User: The target is a response regulator transcription factor from bacteria, and the binder is a nanobody.
Target sequence: MPEAPRPSARPASAGFSPRELEVLTLVAADLCNEQIANQLCLSVRTVESHRRALLHKAGVRTPVGLVMRALREGWVEA
Starting nanobody, numbered straight along the chain: EVQLQASGGGLVQAGGSLRLSCAASGSIATLIIKAWYRQSPGKERELVAKSEVGRTDYADSVKGRFTISNDAAKNTVDLQMNSLKPEDTAVYYCNAASPVRIVLSGSDRDVWGQGTQVTVSS

Backbone model:
Amino acid sequence: MPEAPRPSARPASAGFSPRELEVLTLVAADLCNEQIANQLCLSVRTVESHRRALLHKAGVRTPVGLVMRALREGWVEA
Amino acid sequence: EVQLQASGGGLVQAGGSLRLSCAASGSIATLIIKAWYRQSPGKERELVAKSEVGRTDYADSVKGRFTISNDAAKNTVDLQMNSLKPEDTAVYYCNAASPVRIVLSGSDRDVWGQGTQVTVSS
């Protein structure tokens, strides 16, 4: 179990993976799952999994809810 | 930290073609607005071509001659320039941008490449 040095993490990113942050960006830019999958070179199923994780971690049920919370919390700027 | 590098410029005869390429040092997948701008000496920088998720827009002076293409897998943005005219002579800049900035990641909303010179001789 090797212990790697942790980079100086931004506190807000500790709960979201880098891939989840990319998906969040694209959801906030009004892309659908297929468009997100194309942009990230992922399958639609993989995008759906990241989107579900985002909703869970953000404590919301819908993409609209996710974007509204992200704006309120200052996670994103439009 | 993403850096863009434009390449493919050079000297070409009027009526000729060039293909400009913009390569990124890191992913620009979340910067869904890709664009090419140009600037001639003494003039303001002007939009030449823009792509946003399949929608494209071109300056009137280049419509039908230039084509922007975005390749997410190659992480590149190209500008195919056909039927070049002396008035197309300029420094060309590529740009990648997002309508949304992710504060959590500290990503830039807007990144620019160094320019590449295109010179069209008669």
């Amino acid at each position: 179990m090797p212990e790697a040095p942790r980079p100086s993490a931004r506190p807000a990113s500790a709960g979201f993976s880098p891939r989840e942050l990319e998906v969040l960006t694209l959801v906030a830019a009004d892309l659908c799952n297929e468009q997100i999958a194309n942009q990230l070179c992922l399958s639609v199923r993989t995008v759906e999994s990241h989107r579900r994780a985002l909703l869970h971690k953000a404590g919301v049920r819908t993409p609209v809810g996710l974007v509204m919370r992200a704006l309120r919390e200052g996670w994103v700027e439009a | 930290e993403v850096q863009l590098q434009a390449s493919g410029g050079g000297l070409v005869q009027a009526g000729g073609s060039l293909r400009l390429s913009c390569a990124a040092s890191g992913s620009i997948a979340t910067l869904i607005i890709k664009a090419w701008y140009r600037q001639s000496p003494g003039k303001e920088r002007e939009l030449v071509a823009k792509s946003e998720v399949g929608r494209t827009d071109y300056a009137d002076s280049v419509k039908g001659r230039f084509t922007i293409s975005n390749d997410a897998a190659k992480n590149t943005v190209d500008l195919q320039m056909n039927s070049l005219k002396p008035e197309d002579t300029a420094v060309y800049y590529c740009n990648a941008a997002s309508p949304v900035r992710i504060v959590l990641s500290g990503s830039d909303r807007d990144v620019w490449g160094q320019g590449t010179q295109v010179t069209v001789s008669s």
The structures and the effects on binding discussed here all come from a prediction model; they are plausible estimates, not measurements. The starting design is the first incumbent. Round one puts alanine in place of Val103 and alanine in place of Gly106, both in CDR3. How does the pair do?

Advisor: With alanine at 103 and 106, the design underperforms the incumbent by a wide margin in silico. In the incumbent, the binder's Val103 packs against the target's Trp75, Val76 and Glu77, and its backbone hydrogen-bonds with the backbone of Trp75. Gly106 has no steady contact. With both replacements, the model no longer settles on a placement. Alanine's smaller nonpolar surface at 103 may be part of the reason, but the round can't separate the two changes. Neither is kept.

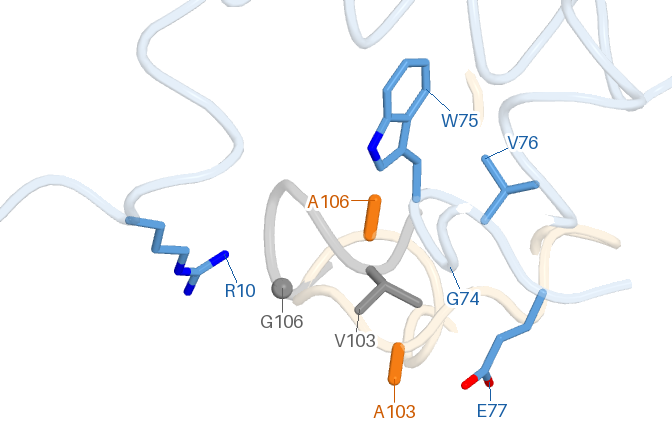
Alanine in place of Val103 and Gly106, laid onto the earlier design's pose, near target residues Trp75, Val76 and Glu77; the old side chains are gray, the new ones orange and the target's residues blue. Throughout, dashed lines are the polar contacts of just the one model drawn; only those that persist from model to model count as bonds in the text.

User: Next, leucine in place of Pro99 and aspartate in place of Ser105, again in CDR3. What is the outcome?

Advisor: Leucine 99 with aspartate 105 underperforms in silico, plainly but not drastically. Leu99 rests on the target's Ala29 just as Pro99 did, and residue 105 still only grazes the target's Leu21. The one recorded loss is nearby, where the binder's Ile102 gives up its packing on Val76. An acidic group beside a nonpolar leucine is a possible cost, though the contacts alone don't settle it. The incumbent stays.

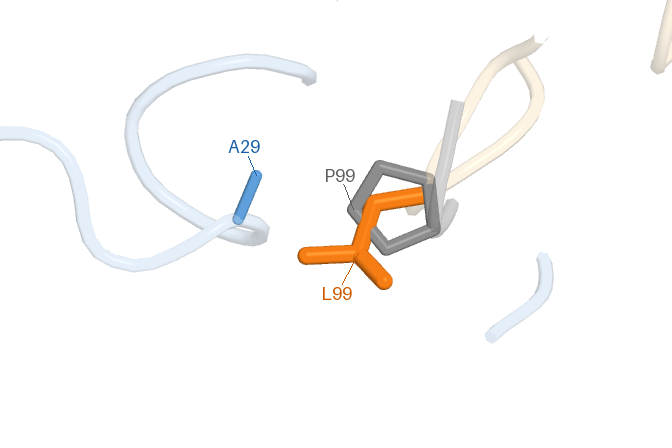
Leucine in place of Pro99, beside the target's Ala29.

User: Now tyrosine in place of Leu31 in CDR1, and phenylalanine in place of Arg109 near the end of CDR3. Better or worse?

Advisor: Tyrosine 31 with phenylalanine 109 outperforms the incumbent in silico, so both are carried forward. Arg109 used its side chain to hydrogen-bond to the backbone of the target's Ala78, the last residue of the chain shown. Phe109 instead packs on Glu77 and Ala78. Leu31 had no steady contact, while Tyr31 lightly touches Gln39. The binder's Arg101 also gains packing on Glu77, although Ile102 loses Leu24 and Val76. Phenylalanine's broad nonpolar surface probably suits this end of the target, but the gain belongs to the pair.

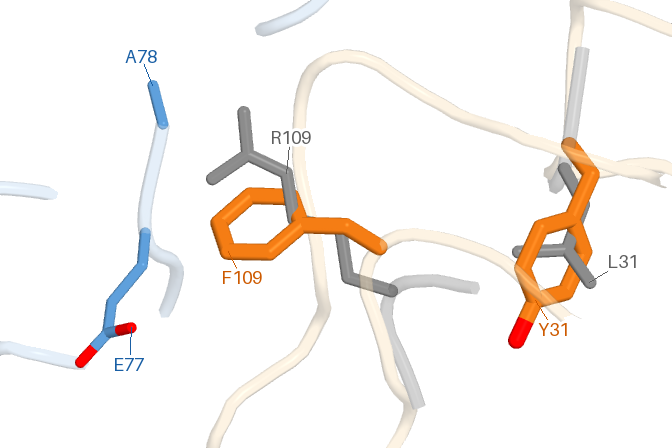
Phenylalanine in place of Arg109 and tyrosine in place of Leu31, with the target's Glu77 and Ala78.

User: From that new incumbent, try threonine in place of Val100 and asparagine in place of Val103, two CDR3 positions. What happens?

Advisor: Threonine 100 and asparagine 103 together underperform in silico, by a plain margin. Val100 packs on the target's Thr25, Ala28, Ala29 and Val76; Thr100 keeps only Ala28 but adds hydrogen bonds to Thr25, at both its backbone and its side chain. Asn103 keeps the backbone pairing with Trp75 and gains a hydrogen bond to the backbone of Gly74, but loses valine's packing on Gly74, Trp75, Val76 and Glu77. The likely lesson is that new polar contacts don't repay the lost nonpolar ones. Both valines stay.

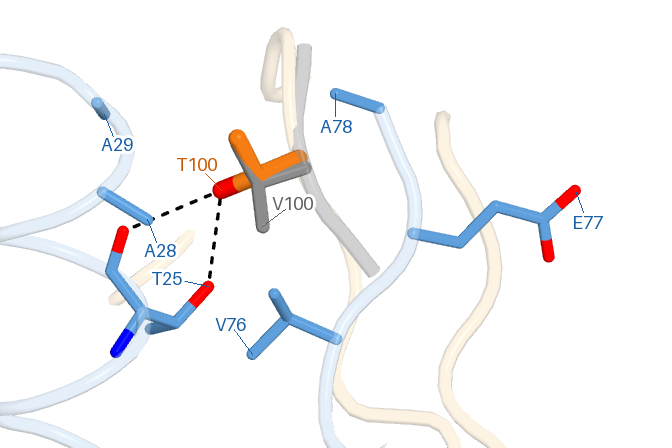
Threonine in place of Val100, among the target's Thr25, Ala28, Ala29 and Val76.

User: What about aspartate in place of Pro99 and valine in place of Leu104?

Advisor: Aspartate 99 with valine 104 underperforms by a wide margin in silico. In the incumbent, Pro99 packs on the target's Ala29. Leu104 packs on Ser13 and Trp75, and its backbone hydrogen-bonds with that of Trp75. The variant has no dependable pose, so there are no new contacts to compare. A charge arriving next to an alanine, where nothing is recorded to balance it, is one plausible problem; the shorter side chain at 104 could be another. The incumbent is unchanged.

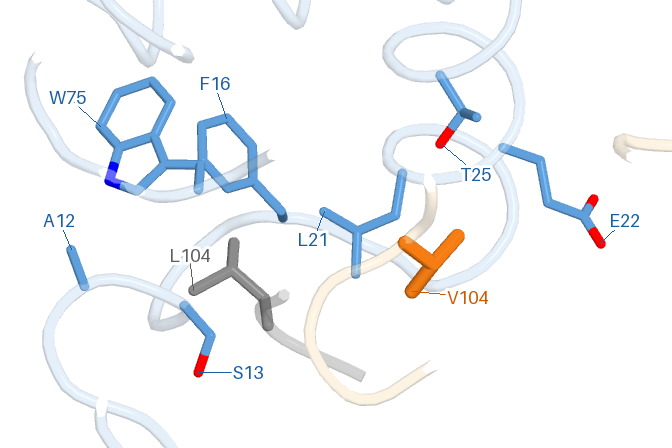
Valine in place of Leu104, laid onto the earlier design's pose, with the target's Ser13, Phe16, Leu21 and Trp75.

User: The next round has serine in place of Thr30 in CDR1 and glutamate in place of Arg101 in CDR3. How does it fare?

Advisor: Serine 30 plus glutamate 101 underperforms by a wide margin in silico. Arg101 forms a salt bridge with the target's Glu77, as well as packing on it and pairing with its backbone. Glu101 keeps the backbone pairing but sets a negative charge close to another, and that repulsion is the likeliest cause. Ser30 still packs on Glu22 and Thr25, as Thr30 did. Elsewhere, Ser27 gains a hydrogen bond to Glu22 and Ile102 regains Val76, while Val103 loses Glu77. Neither replacement is kept.

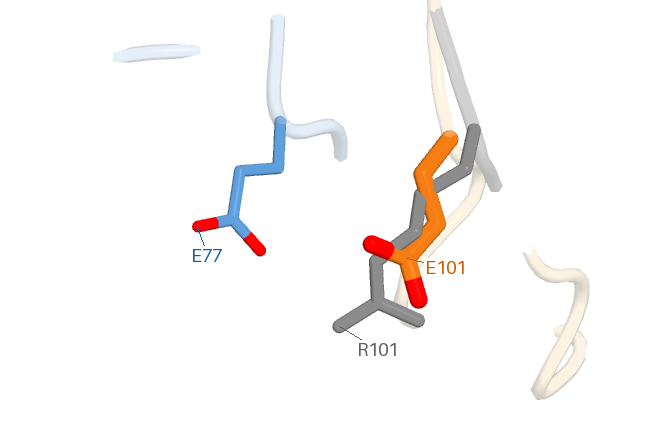
Glutamate in place of Arg101, facing the target's Glu77.

User: Now asparagine in place of Val53, in CDR2, and isoleucine in place of Pro99. Which way does it go?

Advisor: Asparagine 53 with isoleucine 99 underperforms by a wide margin in silico. Val53 packs on the target's Leu31 and Gln35, and Pro99 on Ala29; with the replacements, the model finds no placement it can trust. Asparagine is more polar than valine and probably a poorer match for Leu31, but isoleucine 99 changed at the same time, so the blame can't be assigned. The incumbent holds.

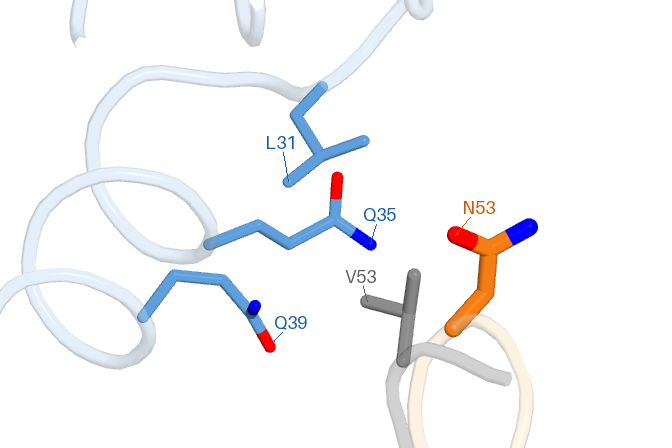
Asparagine in place of Val53, laid onto the earlier design's pose, near the target's Leu31 and Gln35.

User: Consider aspartate in place of Ser98 and phenylalanine in place of Leu104. What is the result?

Advisor: Aspartate 98 and phenylalanine 104 underperform by a wide margin in silico, even though the binder keeps a pose. Phe104 packs on the target's Ser13 and Trp75 as Leu104 did, and adds Leu21, but the backbone hydrogen bond with Trp75 is gone. Asp98 lightly touches Thr25 and Ala29, where Ser98 touched only Thr25. Ile102 trades Leu21 for Leu24. Aspartate's uncompensated charge may hurt here, though that remains a guess. Leu104 and Ser98 stay.

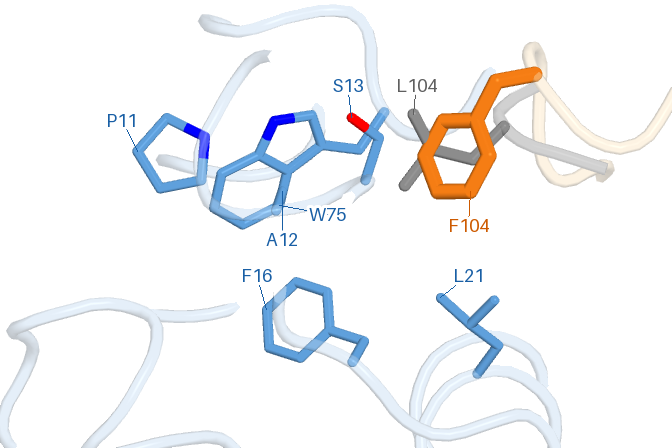
Phenylalanine in place of Leu104, with the target's Ser13, Leu21 and Trp75.

User: Then leucine in place of Ile102 and glutamate in place of Asp110, both in CDR3. Does the pair help or hurt?

Advisor: Leucine 102 with glutamate 110 outperforms the incumbent in silico, and both are carried forward. The contacts don't show why. Ile102 packs on the target's Leu21 and Thr25, whereas Leu102 packs on Leu21 alone. Residue 110 has no steady contact before or after, and its negative charge is kept. Leucine is as nonpolar as isoleucine, so the character of the contact with Leu21 is preserved, but that explains tolerance rather than improvement.

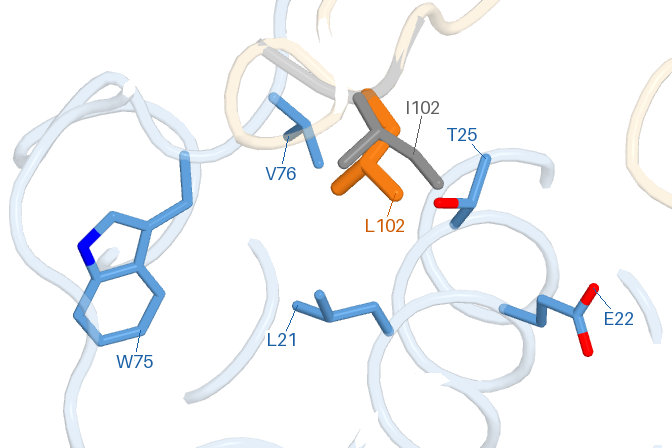
Leucine in place of Ile102, with the target's Leu21, Thr25, Trp75 and Val76.

User: With those two in place, try methionine in place of Ile28 in CDR1 and threonine in place of Asp57 in CDR2. What changes?

Advisor: Methionine 28 plus threonine 57 performs about level with the incumbent in silico, so neither is adopted. Ile28 had no steady contact; Met28 makes a hydrogen bond to the target's Gln39 through its backbone. Position 57 makes no steady contact either way. Ala29 gains packing on Glu22 and Leu102 on Thr25, while Leu104 loses its backbone hydrogen bond with Trp75. These gains and losses may roughly cancel.

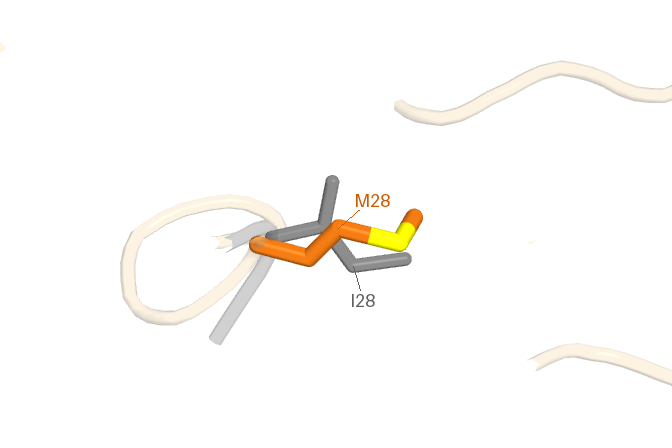
Methionine in place of Ile28, with no target residue close enough to be drawn.

User: Next come tyrosine in place of Ala29 and serine in place of Thr30, neighbors in CDR1. How do they do?

Advisor: Tyrosine 29 and serine 30 underperform by a wide margin in silico. Tyr29 keeps the backbone hydrogen bond to the target's Gln39 that Ala29 makes, and adds packing on Glu22 and Leu40. Ser30 keeps Thr25 but loses Thr30's packing on Glu22 and Leu26, while Ser27 gains a hydrogen bond to Glu22. That tally doesn't account for so large a drop. Tyrosine's much greater bulk may fit poorly, but this is only an inference. Ala29 and Thr30 remain.

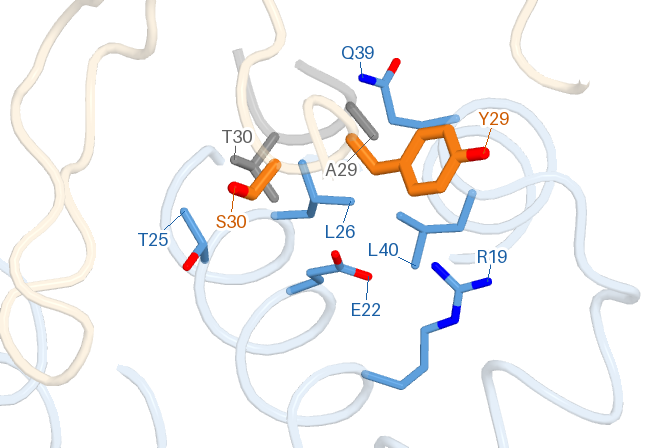
Tyrosine in place of Ala29 and serine in place of Thr30, with the target's Glu22, Thr25, Leu26, Gln39 and Leu40.

User: And leucine in place of Thr30 with lysine in place of Val100?

Advisor: Leucine 30 with lysine 100 underperforms by a wide margin in silico. Leu30 packs on the same three target residues as Thr30: Glu22, Thr25 and Leu26. Lys100 keeps Val100's packing on Ala28, Ala29 and Val76 and reaches Ala78 too. Leu104 loses its backbone hydrogen bond with Trp75. A positive charge placed among alanines and a valine is the likeliest trouble, and the count of neighbors doesn't reveal it. The incumbent stands.

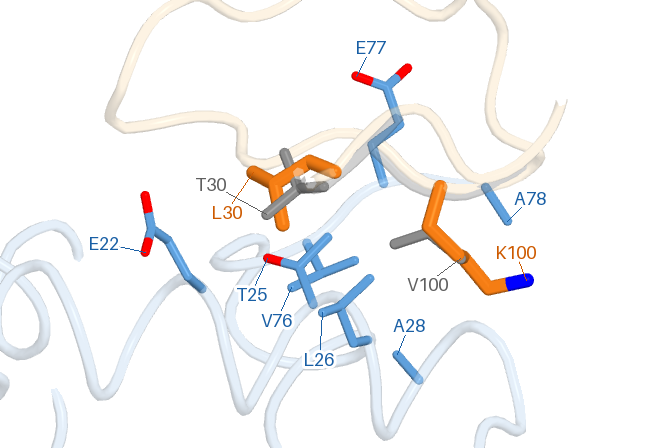
Lysine in place of Val100 and leucine in place of Thr30, with the target's Glu22, Thr25, Leu26, Ala28 and Val76.

User: Take arginine in place of Thr30 and threonine in place of Tyr31, side by side in CDR1. What is predicted?

Advisor: Arginine 30 and threonine 31 underperform by a wide margin in silico, and the predicted complex loses any reliable arrangement. Thr30 had packed on the target's Glu22, Thr25 and Leu26, and Tyr31 had lightly touched Gln39. Arginine's charge is opposite to that of Glu22, so charge alone wouldn't forecast this; its size may be the difficulty. The two replacements can't be told apart, and neither is kept.

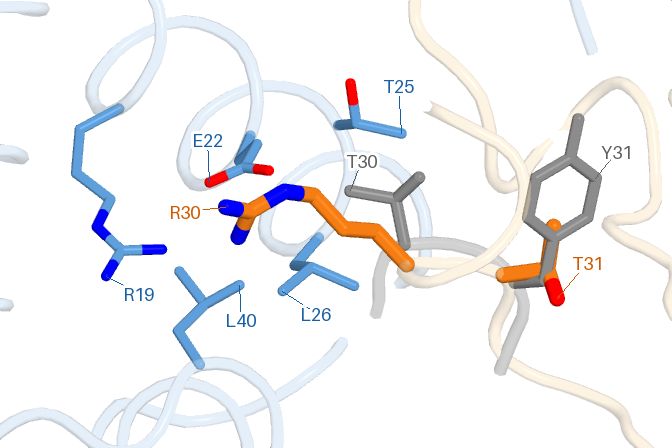
Arginine in place of Thr30 and threonine in place of Tyr31, laid onto the earlier design's pose, near the target's Glu22, Thr25 and Leu26.

User: Now phenylalanine in place of Arg101 and aspartate in place of Leu102. Where does that land?

Advisor: Phenylalanine 101 with aspartate 102 underperforms by a wide margin in silico. Phe101 keeps the backbone pairing and the packing on the target's Glu77 but has no charge for a salt bridge. Leu102's packing on Leu21 gives way to faint touches by Asp102 on Leu21, Thr25, Trp75 and Val76. Leu104 shifts as well, gaining Leu21 but losing both its packing on Trp75 and its backbone hydrogen bond there. The loss of a favorable charge pair probably contributes. Arg101 and Leu102 stay.

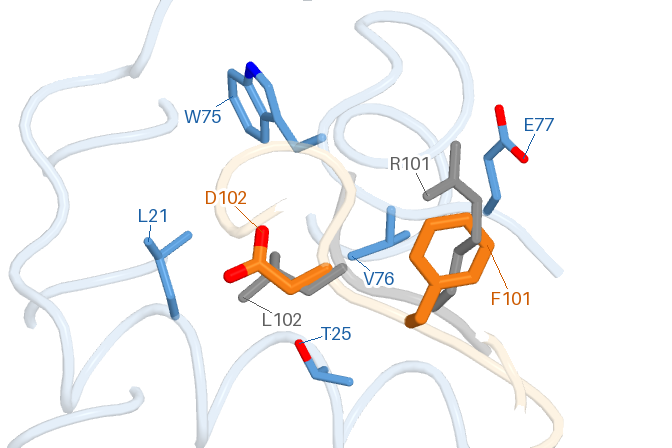
Phenylalanine in place of Arg101 and aspartate in place of Leu102, with the target's Leu21, Trp75, Val76 and Glu77.

User: How about histidine in place of Tyr31 and leucine in place of Arg101?

Advisor: Histidine 31 plus leucine 101 underperforms by a wide margin in silico. His31 grazes the target's Gln39 much as Tyr31 does. Leu101 retains the backbone pairing and packing on Glu77, but the salt bridge disappears, which is again the most likely cost. Around them, Ile32 gains Gln39, Leu104 loses its backbone hydrogen bond with Trp75, and Phe109 loses Ala78. The incumbent is unchanged.

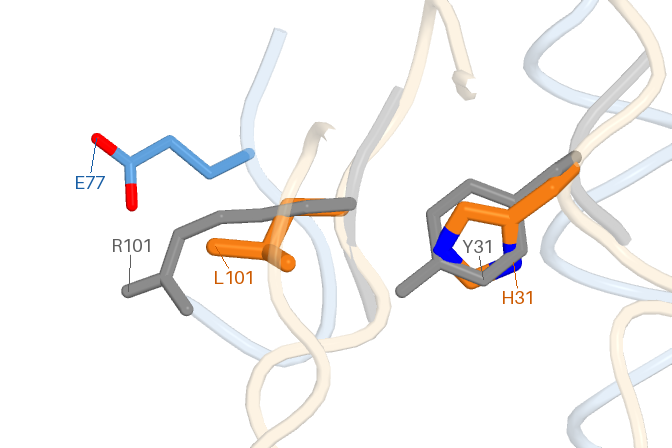
Leucine in place of Arg101 and histidine in place of Tyr31, with the target's Glu77.

User: Another round pairs threonine in place of Tyr31 with asparagine in place of Val103. What does the model say?

Advisor: Threonine 31 with asparagine 103 underperforms by a wide margin in silico. Val103 packs on the target's Pro11, Trp75, Val76 and Glu77. Asn103 swaps that packing for side-chain hydrogen bonds to Glu77 and to the backbone of Gly74, while keeping the backbone pairing with Trp75. Thr31 still only brushes Gln39. Ile32 gains Gln39; Leu104 gains Phe16 and Leu21 but loses its backbone hydrogen bond; Phe109 loses Ala78. Asparagine's polarity is probably a poor trade for valine's nonpolar surface.

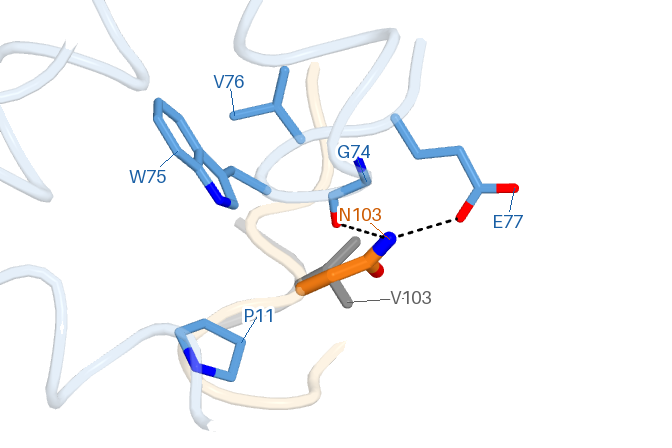
Asparagine in place of Val103, with the target's Pro11, Gly74, Trp75, Val76 and Glu77.

User: Try asparagine in place of Thr30 and leucine in place of Ile32, both in CDR1. Does this pair beat the incumbent?

Advisor: Asparagine 30 and leucine 32 underperform in silico, by a plain margin. Asn30 keeps the packing on the target's Glu22 and Thr25 but loses Leu26, where a more polar side chain is probably less at home. Leu32 keeps Ile32's contact with Leu31 and adds Ala29, so the drop isn't obviously its doing. Neither replacement is adopted.

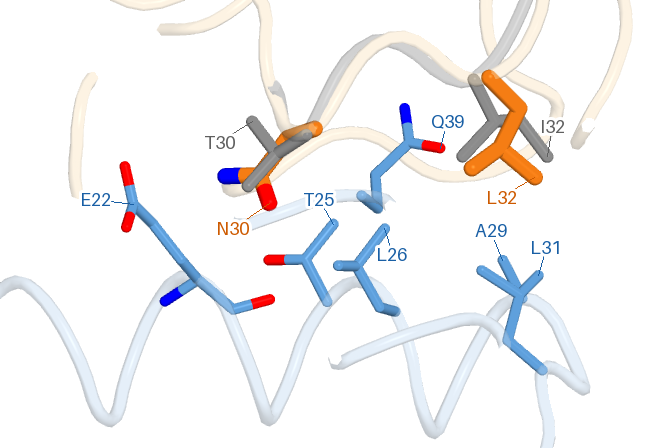
Leucine in place of Ile32 and asparagine in place of Thr30, with the target's Glu22, Thr25, Leu26, Ala29 and Leu31.

User: Which design leads overall?

Advisor: The one carrying Tyr31, Leu102, Phe109 and Glu110. It outperforms the starting design by a wide margin in silico, with a confident predicted interface.
Final nanobody: EVQLQASGGGLVQAGGSLRLSCAASGSIATYIIKAWYRQSPGKERELVAKSEVGRTDYADSVKGRFTISNDAAKNTVDLQMNSLKPEDTAVYYCNAASPVRLVLSGSDFEVWGQGTQVTVSS

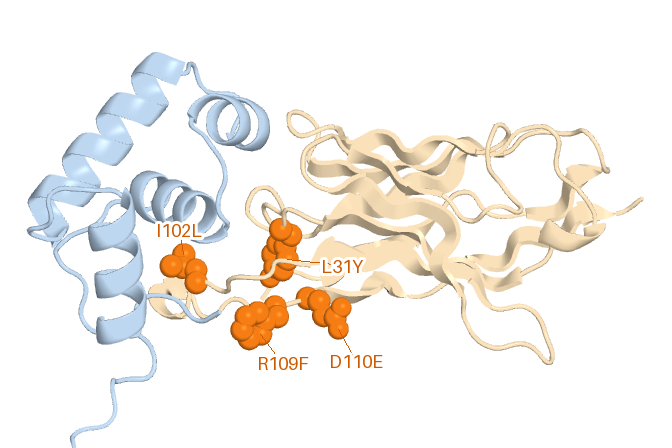
The whole final complex, with the target pale blue, the binder pale orange, and the side chains that differ from the start shown as orange spheres.

User: So what does this target want from a binder?

Advisor: The predictions favor a mostly nonpolar CDR3 with one well-placed positive charge. Arg101 is the clearest case: glutamate, phenylalanine and leucine all keep its backbone pairing with the target's Glu77, lose the salt bridge, and fall far behind, though always alongside a second change.

Around it, the predictions favor valine at 100 and 103, against Ala28, Ala29 and Val76 and against Trp75 and its neighbors. Polar or charged replacements at either position, and alanine at 103, sit only in losing pairs. Leucine suits 104, where both valine and phenylalanine appear in failures. At 102 a nonpolar side chain facing Leu21 is favored; leucine came in with a winning pair, aspartate with a losing one. Phenylalanine at 109, against Glu77 and Ala78, also arrived in a winning pair, so its own share is unknown.

In CDR1 and CDR2, the predictions favor keeping Ala29 small, Thr30 as it is, and Val53 nonpolar against Leu31. Five rounds changed Thr30 and none helped, but each had a partner. Tyr31 touches little, so its value is uncertain.

What to avoid, then, is negative charge near Glu77, charge among the alanines and leucines, and trading nonpolar packing for a few new hydrogen bonds. A longer list of contacts is no guarantee either: several losing variants gained some.